# Binder mutations against the curli assembly protein CsgC

The target was the curli assembly protein CsgC from Hymenobacter; the sequence used may be one domain of it.

Target sequence: MYPLLFVLLTPLAGMWPQPTGPCQARLDAQRTGELLTLVGHCQNTSDQPMEVRYEMVTDKRGAAGTSHNAQSGYVTVAARESGVLSQSTMNVGEADHYAVHLRLFGADNRLLAQDSLIRP

Starting minibinder: MAKVEVKIKSSDGKTVVLELEAPADTPLTIRVGDFINTIYILPGPHELHLELPVSPEAARKIAEELRRQLR

Co-folded model of the target and the binder:
């Protein structure tokens, strides 16, 4: 009785924001030893090329102190294709905390998509 | 070669601005104490905005170090 309803709700809540606009934002993170590599992506889900303004904001707090950085720019992503928007690599210790936010903006600075990764 | 406008905002809100040119995939390393962050130059013109817990004088030194890393 309740297993079917639970299964339908769980995938929707767990992974990514539902695509509701012309593109999707994705943050990929890979850790190799003490290095964390972050790559921001925009997938254009429309049939037209689009210019996107991106912001990737990283906050880190650890034993050595804190930092905040933001990388931003404009990229044109062809119809139905993906583009790399931002890439960084930082050292992270076992006790470091960080939050990464990727936001994509279209015309009139409307928010089109976002993604985040947080290690409290 | 990509053109990058770099803005470094210090803890008191003052901003150091510099323009850099480098091939895509060139690393820029920012060091604040023991924190190290490497950001890679992207194809085409873009901006790098850094808000760092540093004095304006330290922000200018960081800007000079970034320029030195490229040439």
């Amino acid at each position: 009785m309740y297993p079917l309803l639970f299964v339908l709700l769980t995938p929707l809540a767990g992974m990514w924001p539902q695509p509701t606009g012309p593109c999707q934002a994705r943050l990929d993170a890979q850790r190799t030893g003490e290095l964390l590599t972050l790559v921001g992506h925009c997938q254009n889900t429309s049939d037209q090329p689009m210019e996107v303004r991106y912001e990737m904001v990283t906050d880190k707090r650890g034993a050595a102190g804190t930092s905040h950085n933001a990388q931003s720019g404009y990229v044109t992503v062809a119809a139905r294709e993906s583009g790399v928007l931002s890439q960084s690599t930082m050292n992270v210790g076992e006790a470091d905390h960080y939050a990464v936010h990727l936001r994509l903006f279209g015309a009139d600075n409307r928010l089109l998509a976002q993604d985040s990764l947080i290690r409290p | 070669m990509a053109k990058v406008e770099v803005k470094i905002k210090s803890s008191d809100g003052k901003t150091v601005v510099l323009e850099l040119e480098a091939p895509a995939d060139t690393p820029l390393t920012i060091r604040v104490g023991d924190f190290i962050n490497t950001i890679y130059i992207l194809p085409g013109p873009h901006e790098l905005h850094l808000e760092l817990p540093v004095s304006p004088e330290a922000a200018r030194k960081i800007a000079e170090e970034l320029r030195r890393q490229l040439r």

All structures and outcomes here were computed, not measured: no binder was made or tested, and every binding effect is a prediction.

## Round 1: D34E and L42I

In the starting design, the first reference, binder Asp34 sat in a loop, packing against target Ala64 while its backbone hydrogen-bonded to target Asn91. Binder Leu42, in another loop, packed against target Tyr54, Leu85 and Ser86. D34E lengthened an acidic side chain; L42I moved a branch closer to the backbone.

The pair was predicted to be damaging, and the reference stayed. The model gave no reliable placement for the variant, so its contacts cannot be described. Altered side-chain shape at two contact points may have contributed, but the mutations were not separated.

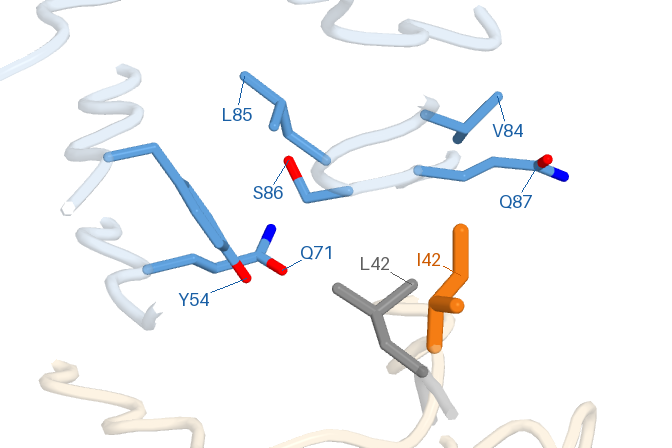
L42I, with the old side chain in gray, the new one in orange and target residues, including Tyr54, Leu85 and Ser86, in blue. Dashes in these pictures mark polar contacts in a single prediction; only those that persist from model to model count as bonds in the text.

## Round 2: Y40P and H46N

Binder Tyr40 lay in a strand, pairing through its backbone with target Gln87 and packing against the same residue. Binder His46, in the neighboring strand, only grazed target Tyr54, Gln71, Ser72 and Gly73. Y40P and H46N were introduced together.

The modelled interaction got weaker, so neither mutation was kept. The binding arrangement could not be resolved with confidence. Proline has no backbone NH, which plausibly compromised strand pairing at position 40; the contribution of H46N remained unknown.

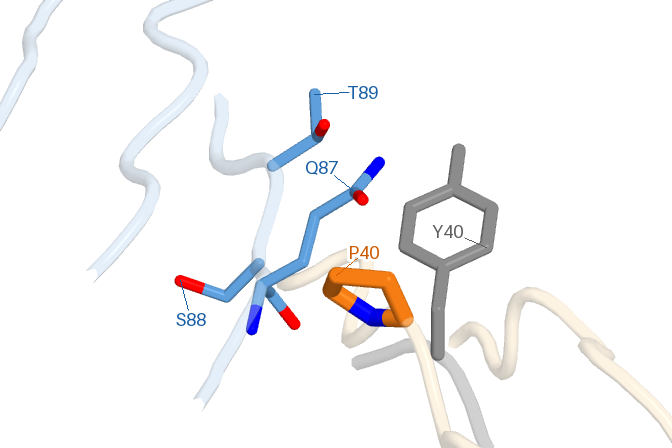
Y40P laid onto the earlier design's pose, with target Gln87, Ser88 and Thr89.

## Round 3: Y40F, L42I, E47M and L48Y

This round revisited two positions: Y40F removed only the tyrosine hydroxyl, and L42I again changed the loop side chain. It added E47M, where the binder glutamate's backbone paired with target Ser72, and L48Y, where the binder leucine packed against target Gln71.

By the score, the combination was inferior to the reference, which was retained. No dependable interface emerged from the model. Four simultaneous changes left the cause open, and the old contacts alone did not explain the result.

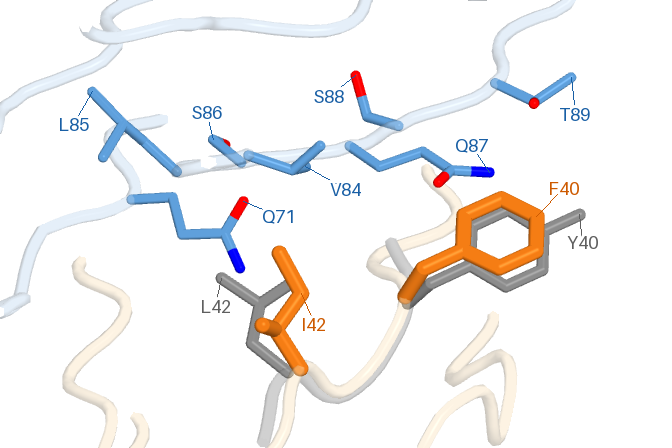
L42I and Y40F laid onto the earlier design's pose, near target residues including Leu85, Ser86 and Gln87.

## Round 4: E47I and L52R

E47I replaced an acidic side chain with a hydrophobic one at the binder position whose backbone paired with target Ser72. L52R put a positive charge where binder Leu52 had made only slight contact with target Ser67.

Together they were expected to reduce affinity, and the reference was unchanged. The variant's pose was too uncertain to interpret. Both changes altered side-chain charge, a possible source of trouble, but the contacts did not identify which one mattered.

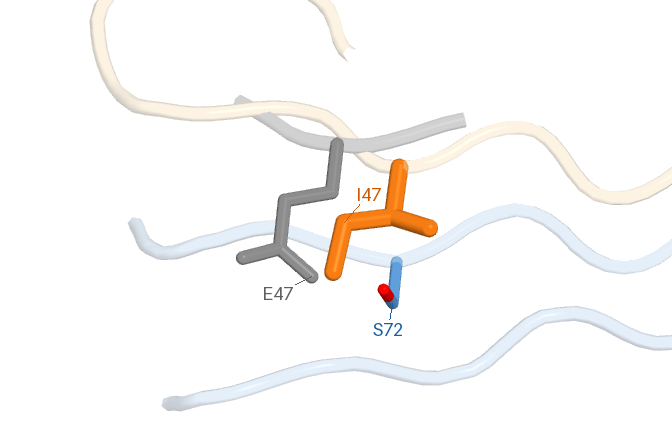
E47I beside target Ser72.

## Round 5: L42M

L42M was tested alone. Binder Leu42 still packed against target Tyr54, Leu85 and Ser86 in the reference.

This mutation was predicted to stabilize the complex by a large margin and became part of the new reference. Met42 packed against target Val84, Leu85 and Ser86, giving up the Tyr54 contact; elsewhere, binder Phe35 lost its packing against target Met90. Methionine's longer, unbranched side chain may have suited this hydrophobic patch better, although the modest contact changes did not account for so large an effect.

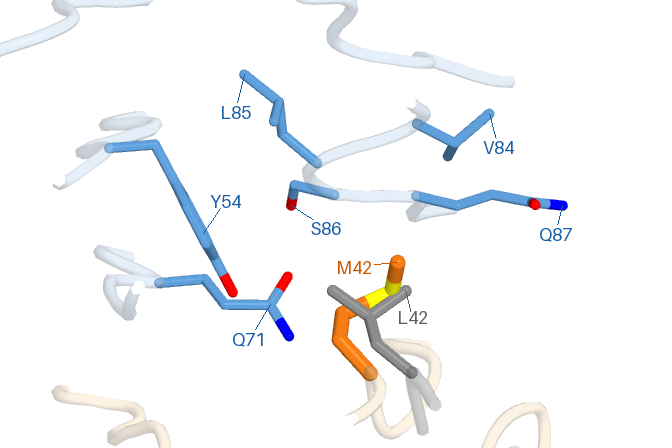
L42M near target residues including Tyr54, Val84, Leu85 and Ser86.

## Round 6: F35M

In the updated reference, binder Phe35 occupied a strand and packed against target Lys60 and Ser67. F35M exchanged its aromatic ring for a flexible hydrophobic chain.

The mutation was predicted to be advantageous, and Met35 was carried forward. It kept the Ser67 contact but lost Lys60, while binder Asn37 no longer packed against target Met90. Greater side-chain flexibility may have helped, but the contact list, which had shortened, did not explain the gain.

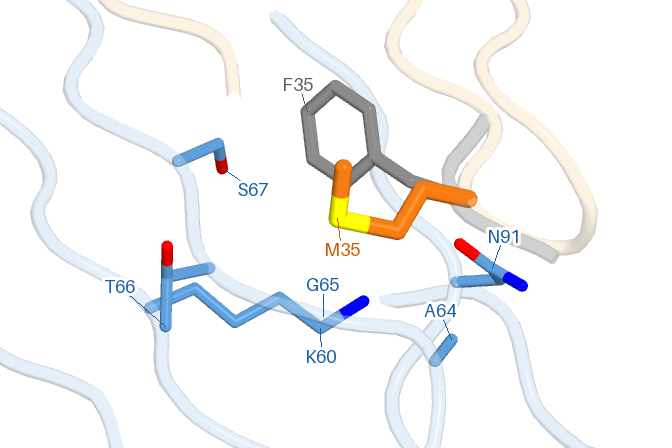
F35M near target residues including Lys60, Ala64 and Ser67.

## Round 7: I39P, H46N, L48F and P56E

Binder Ile39 packed against target Asn69, and His46 against target Gln71. Leu48 made only light contact with target Asn69, Ala70 and Gln71. Pro56, in a helix, had no steady target contact. I39P, H46N, L48F and P56E changed all four.

The set was superior to the reference by the score, and all four mutations were adopted. The pose shifted: Asn46 hydrogen-bonded to Gln71, Phe48 packed against Asn69 and Gln71, and Met42 reached target Tyr54, Met56 and Gln71. Pro39 made only light contact, Glu56 none, and Met35 lost its Ser67 packing. Phe48's larger aromatic surface may have contributed, but credit could not be assigned to any one mutation.

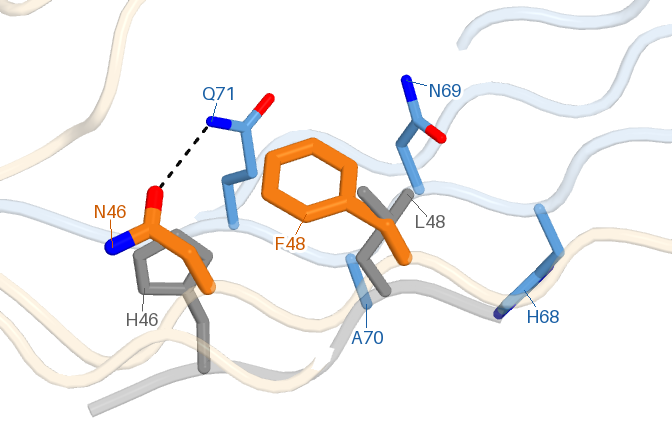
H46N and L48F, with the old binder laid onto the new pose, near target Asn69, Ala70 and Gln71.

## Round 8: P53S

Binder Pro53, in a loop, packed against target Ala64. P53S substituted a small polar residue for it.

This single change was predicted to destabilize the complex strongly, and Pro53 was retained. Ser53 hydrogen-bonded to target Thr66, but the pose shifted and Met42 lost Tyr54, Met56 and Gln71. Losing proline's rigidity may have disturbed the loop; the new hydrogen bond evidently did not compensate in the model.

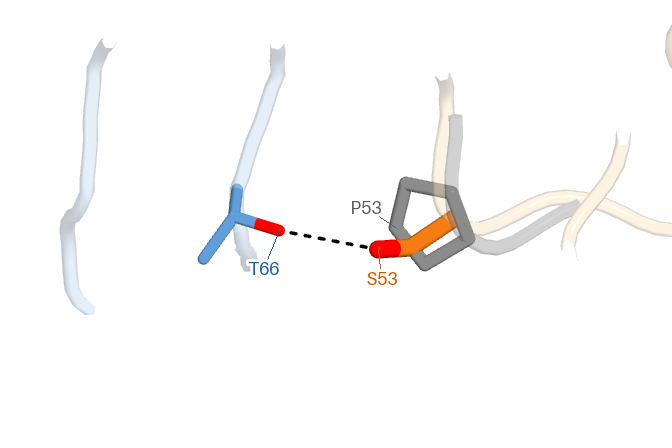
P53S, with the old binder laid onto the new pose, beside target Thr66.

## Round 9: P39F, M42Y, L50A and E51D

Binder Pro39 lay lightly against the target, while Met42 packed against target Tyr54, Met56, Gln71, Ser72 and Ser86. Binder Leu50 packed against target Ser67, and Glu51 paired through its backbone with target Thr66. P39F and M42Y brought in aromatic rings; L50A and E51D shortened side chains.

A much weaker interaction was modelled, and the reference stood. Phe39 packed against Gln71, but Tyr42 moved to target Val75 and the backbone of Val84. Ala50 only brushed Ala70, Asp51 paired with Ala70, and the strand pairing shifted. The bulkier rings may have been hard to accommodate, though the four effects could not be separated.

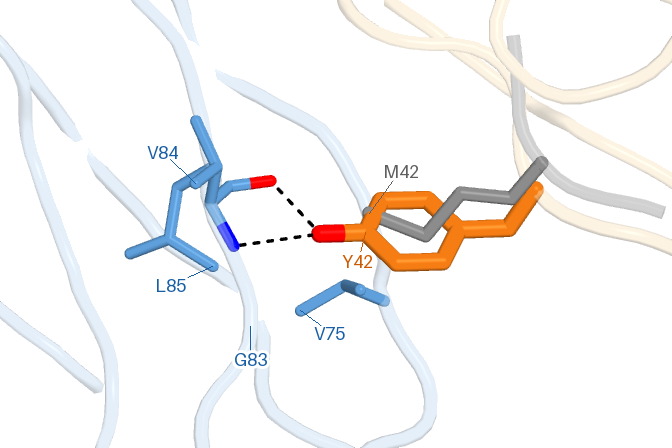
M42Y, with the old binder laid onto the new pose, near target Val75, Val84 and Leu85.

## Round 10: Y40R, E47S, F48K and P53R

Binder Tyr40 held target Gln87 by backbone pairing and packing, and its backbone also hydrogen-bonded to target Gln71. Glu47 paired with target Ala70, Phe48 packed against target Asn69 and Gln71, and Pro53 packed against Ala64. The mutations were Y40R, E47S, F48K and P53R.

The combination was predicted to be severely damaging, and none of it was carried forward. No credible pose was available. Adding three positive charges while removing a negative one may have upset the interface, but this round could not show which change dominated.

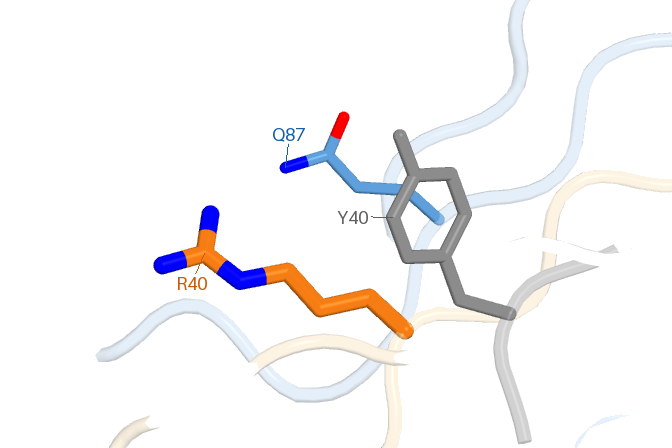
Y40R beside target Gln87.

## Round 11: I36T, F48L, L50A and L52V

Binder Ile36 made two backbone hydrogen bonds with target Asn91. Phe48 packed against target Asn69 and Gln71, Leu50 against target Ser67, and Leu52 barely met target Ala64. I36T, F48L, L50A and L52V reduced or altered these side chains.

Affinity was expected to fall sharply, so the reference was kept. Thr36 preserved both backbone bonds, but Leu48 kept only Gln71, Ala50 lost its firm packing and Val52 had no steady contact. Reduced hydrophobic bulk was a plausible shared cause.

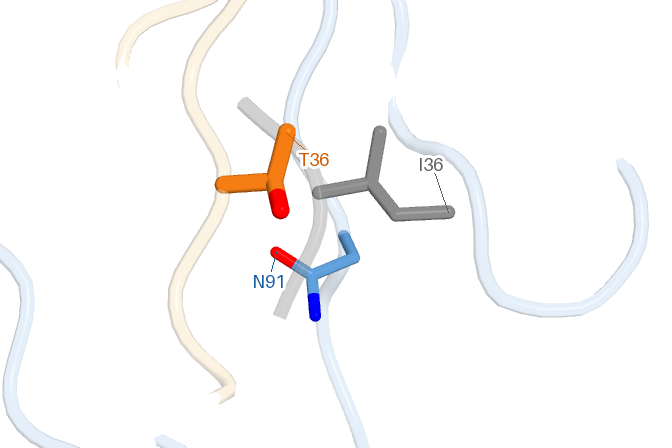
I36T beside target Asn91.

## Round 12: F48K

F48K isolated one change from the earlier combination. Binder Phe48 packed against target Asn69 and Gln71 in the reference.

The mutation was far inferior by the score, and Phe48 stayed. The binder adopted a different pose, with Lys48 only lightly touching target Tyr54 and Ser72. Replacing an aromatic ring with a charged chain probably removed packing that this site needed.

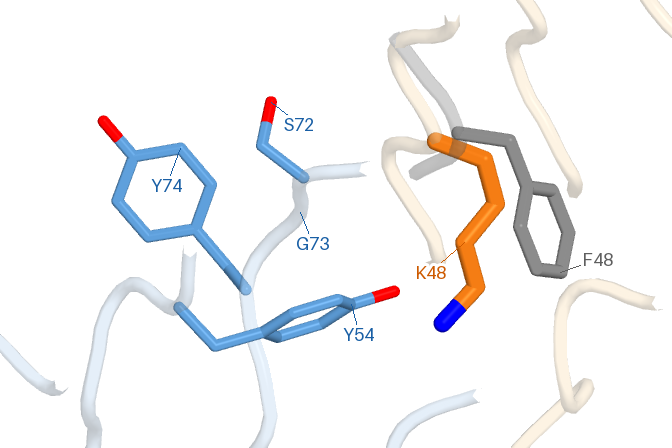
F48K, with the old binder laid onto the new pose, near target Tyr54, Ser72 and Gly73.

## Round 13: M42L and F48T

M42L restored the starting residue at a position now packed against target Tyr54, Met56, Gln71, Ser72 and Ser86. F48T replaced the aromatic residue touching target Asn69 and Gln71 with a small polar one.

The pair was predicted to destabilize the complex severely, leaving the reference intact. Leu42 packed against Tyr54, Leu85 and Ser86, while Thr48 retained only Gln71. Binder Gly44 and Pro45 also lost backbone pairing with target Ser72. Less side-chain reach at both positions may have contributed.

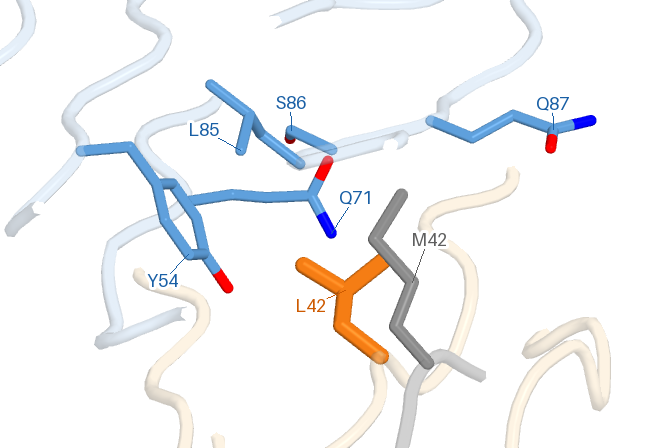
M42L, with the old binder laid onto the new pose, near target residues including Tyr54, Gln71 and Leu85.

## Round 14: P43Y and F48L

Binder Pro43, in a loop, packed against target Gly73; Phe48 still covered target Asn69 and Gln71. P43Y added a large aromatic side chain, and F48L removed one.

The modelled interaction became much weaker, and both original residues were retained. Tyr43 only skimmed target Tyr54 and Ser72, Leu48 kept Asn69 but not Gln71, and Met42 lost Tyr54, Met56 and Ser72. Tyrosine's bulk may have disturbed the loop, though F48L could also have contributed.

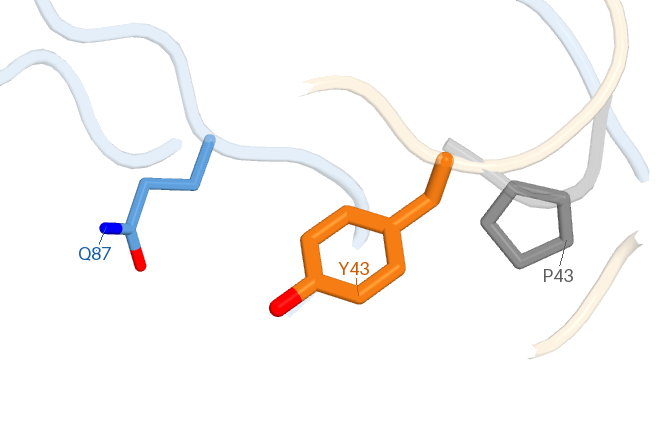
P43Y, with the old binder laid onto the new pose, beside target Gln87.

## Round 15: M35D and P39I

Binder Met35 lay lightly near target Lys60, Ala64 and Asn91, and Pro39 near target Asn69, Gln71, Gln87 and Ser88. M35D introduced a negative charge; P39I restored the starting residue.

Together they were predicted to be highly damaging, and the reference did not change. The model offered no trustworthy interface. Aspartate's charge may have been unsuitable where methionine had served, but P39I was not tested separately.

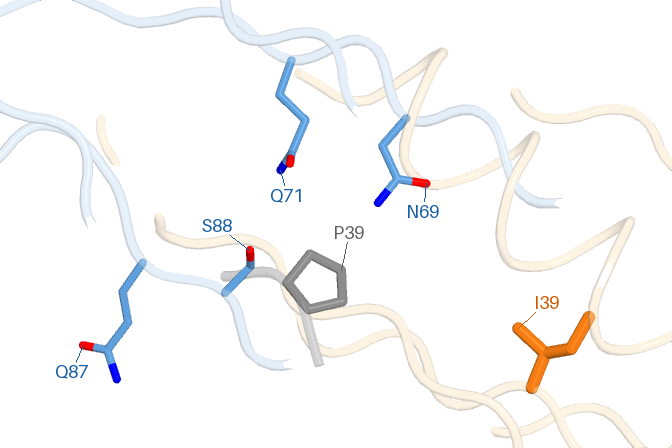
P39I laid onto the earlier design's pose, near target Asn69, Gln71, Gln87 and Ser88.

## Round 16: T38V and M42Q

Binder Thr38 paired through its backbone with target Thr89. Met42 packed against target Tyr54, Met56, Gln71, Ser72 and Ser86. T38V made the strand side chain hydrophobic, while M42Q made the loop side chain polar at similar length.

The pair was expected to enhance affinity, and both mutations entered the reference. Val38 kept the pairing; Gln42 hydrogen-bonded to Tyr54 and packed against Tyr54, Gln71 and Ser86. Met35 now packed against target Ala64, Gly65 and Thr66, although Pro43 lost Gly73. Glutamine's ability to combine reach with hydrogen bonding may have helped, but T38V was not isolated.

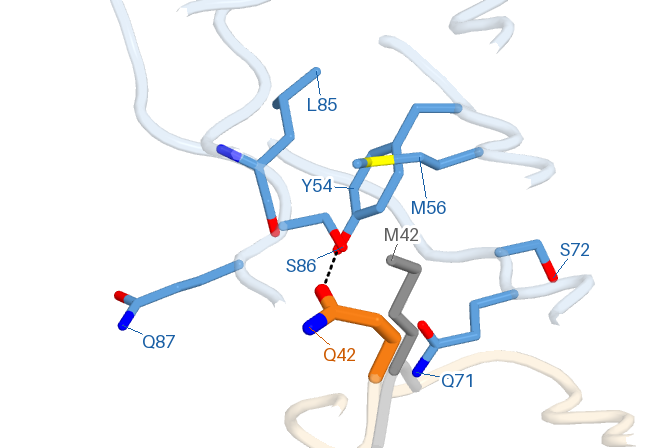
M42Q near target residues including Tyr54, Gln71 and Ser86.

## Round 17: M35A

Binder Met35 packed against target Ala64, Gly65, Thr66 and Ser67. M35A cut this side chain back to a methyl group.

The change was predicted to be strongly destabilizing, and Met35 remained. Ala35 barely met target Asn91, the pose shifted, and Gln42 lost its hydrogen bond to Tyr54. The small side chain probably could not replace methionine's packing.

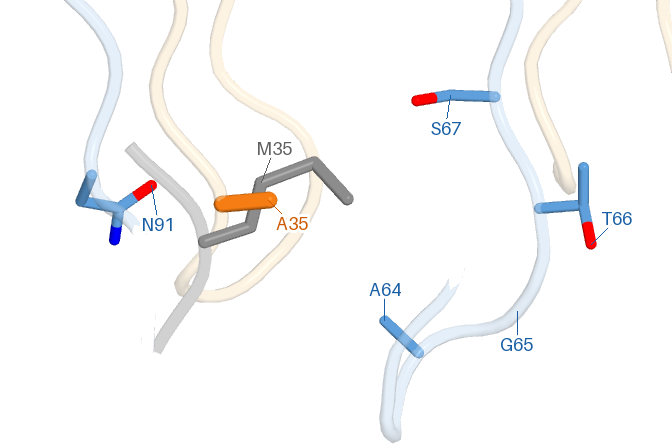
M35A near target residues including Ala64, Gly65, Thr66 and Ser67.

## Final design

The round 16 design remained the overall best and was predicted to bind far better than the start. It carried F35M, T38V, I39P, L42Q, H46N, L48F and P56E.

Final sequence: MAKVEVKIKSSDGKTVVLELEAPADTPLTIRVGDMINVPYIQPGPNEFHLELPVSEEAARKIAEELRRQLR

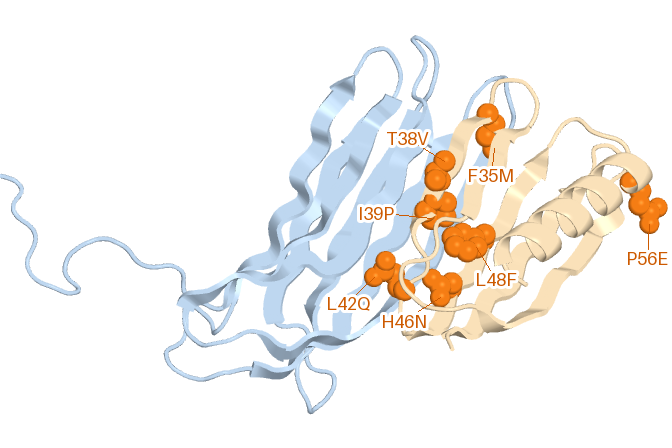
The whole final complex, with the target in pale blue, the binder in pale orange and the side chains that differ from the start as orange spheres.

## What this target wants from a binder

The predictions favored two binder strands that pair with the target's exposed backbone. Residues 36, 38 and 40 met target Asn91, Thr89 and Gln87; residues 44, 45, 47, 49 and 51 met the stretch from Thr66 to Ser72. Tyr40 is worth keeping: proline, phenylalanine and arginine there all appeared in losing combinations.

Position 35 favored a long, flexible hydrophobic side chain. Methionine beat phenylalanine and alanine in single-mutation tests, while aspartate failed alongside another change. Position 42 favored reach: methionine clearly beat leucine, and glutamine later did well together with T38V. Isoleucine and tyrosine appeared only in losing combinations.

At position 48, an aromatic ring over target Asn69 and Gln71 looked valuable. Lysine failed alone, and leucine and threonine failed in combinations. Phenylalanine's own benefit was never isolated, and tyrosine failed in a mixed set on the starting design. Pro53 should be kept, since serine alone was strongly unfavorable. Leu50 also merits caution: both sets containing L50A lost. Asn46 gained a hydrogen bond to Gln71, but its separate value, like that of Pro39, Val38 and Glu56, remained unresolved.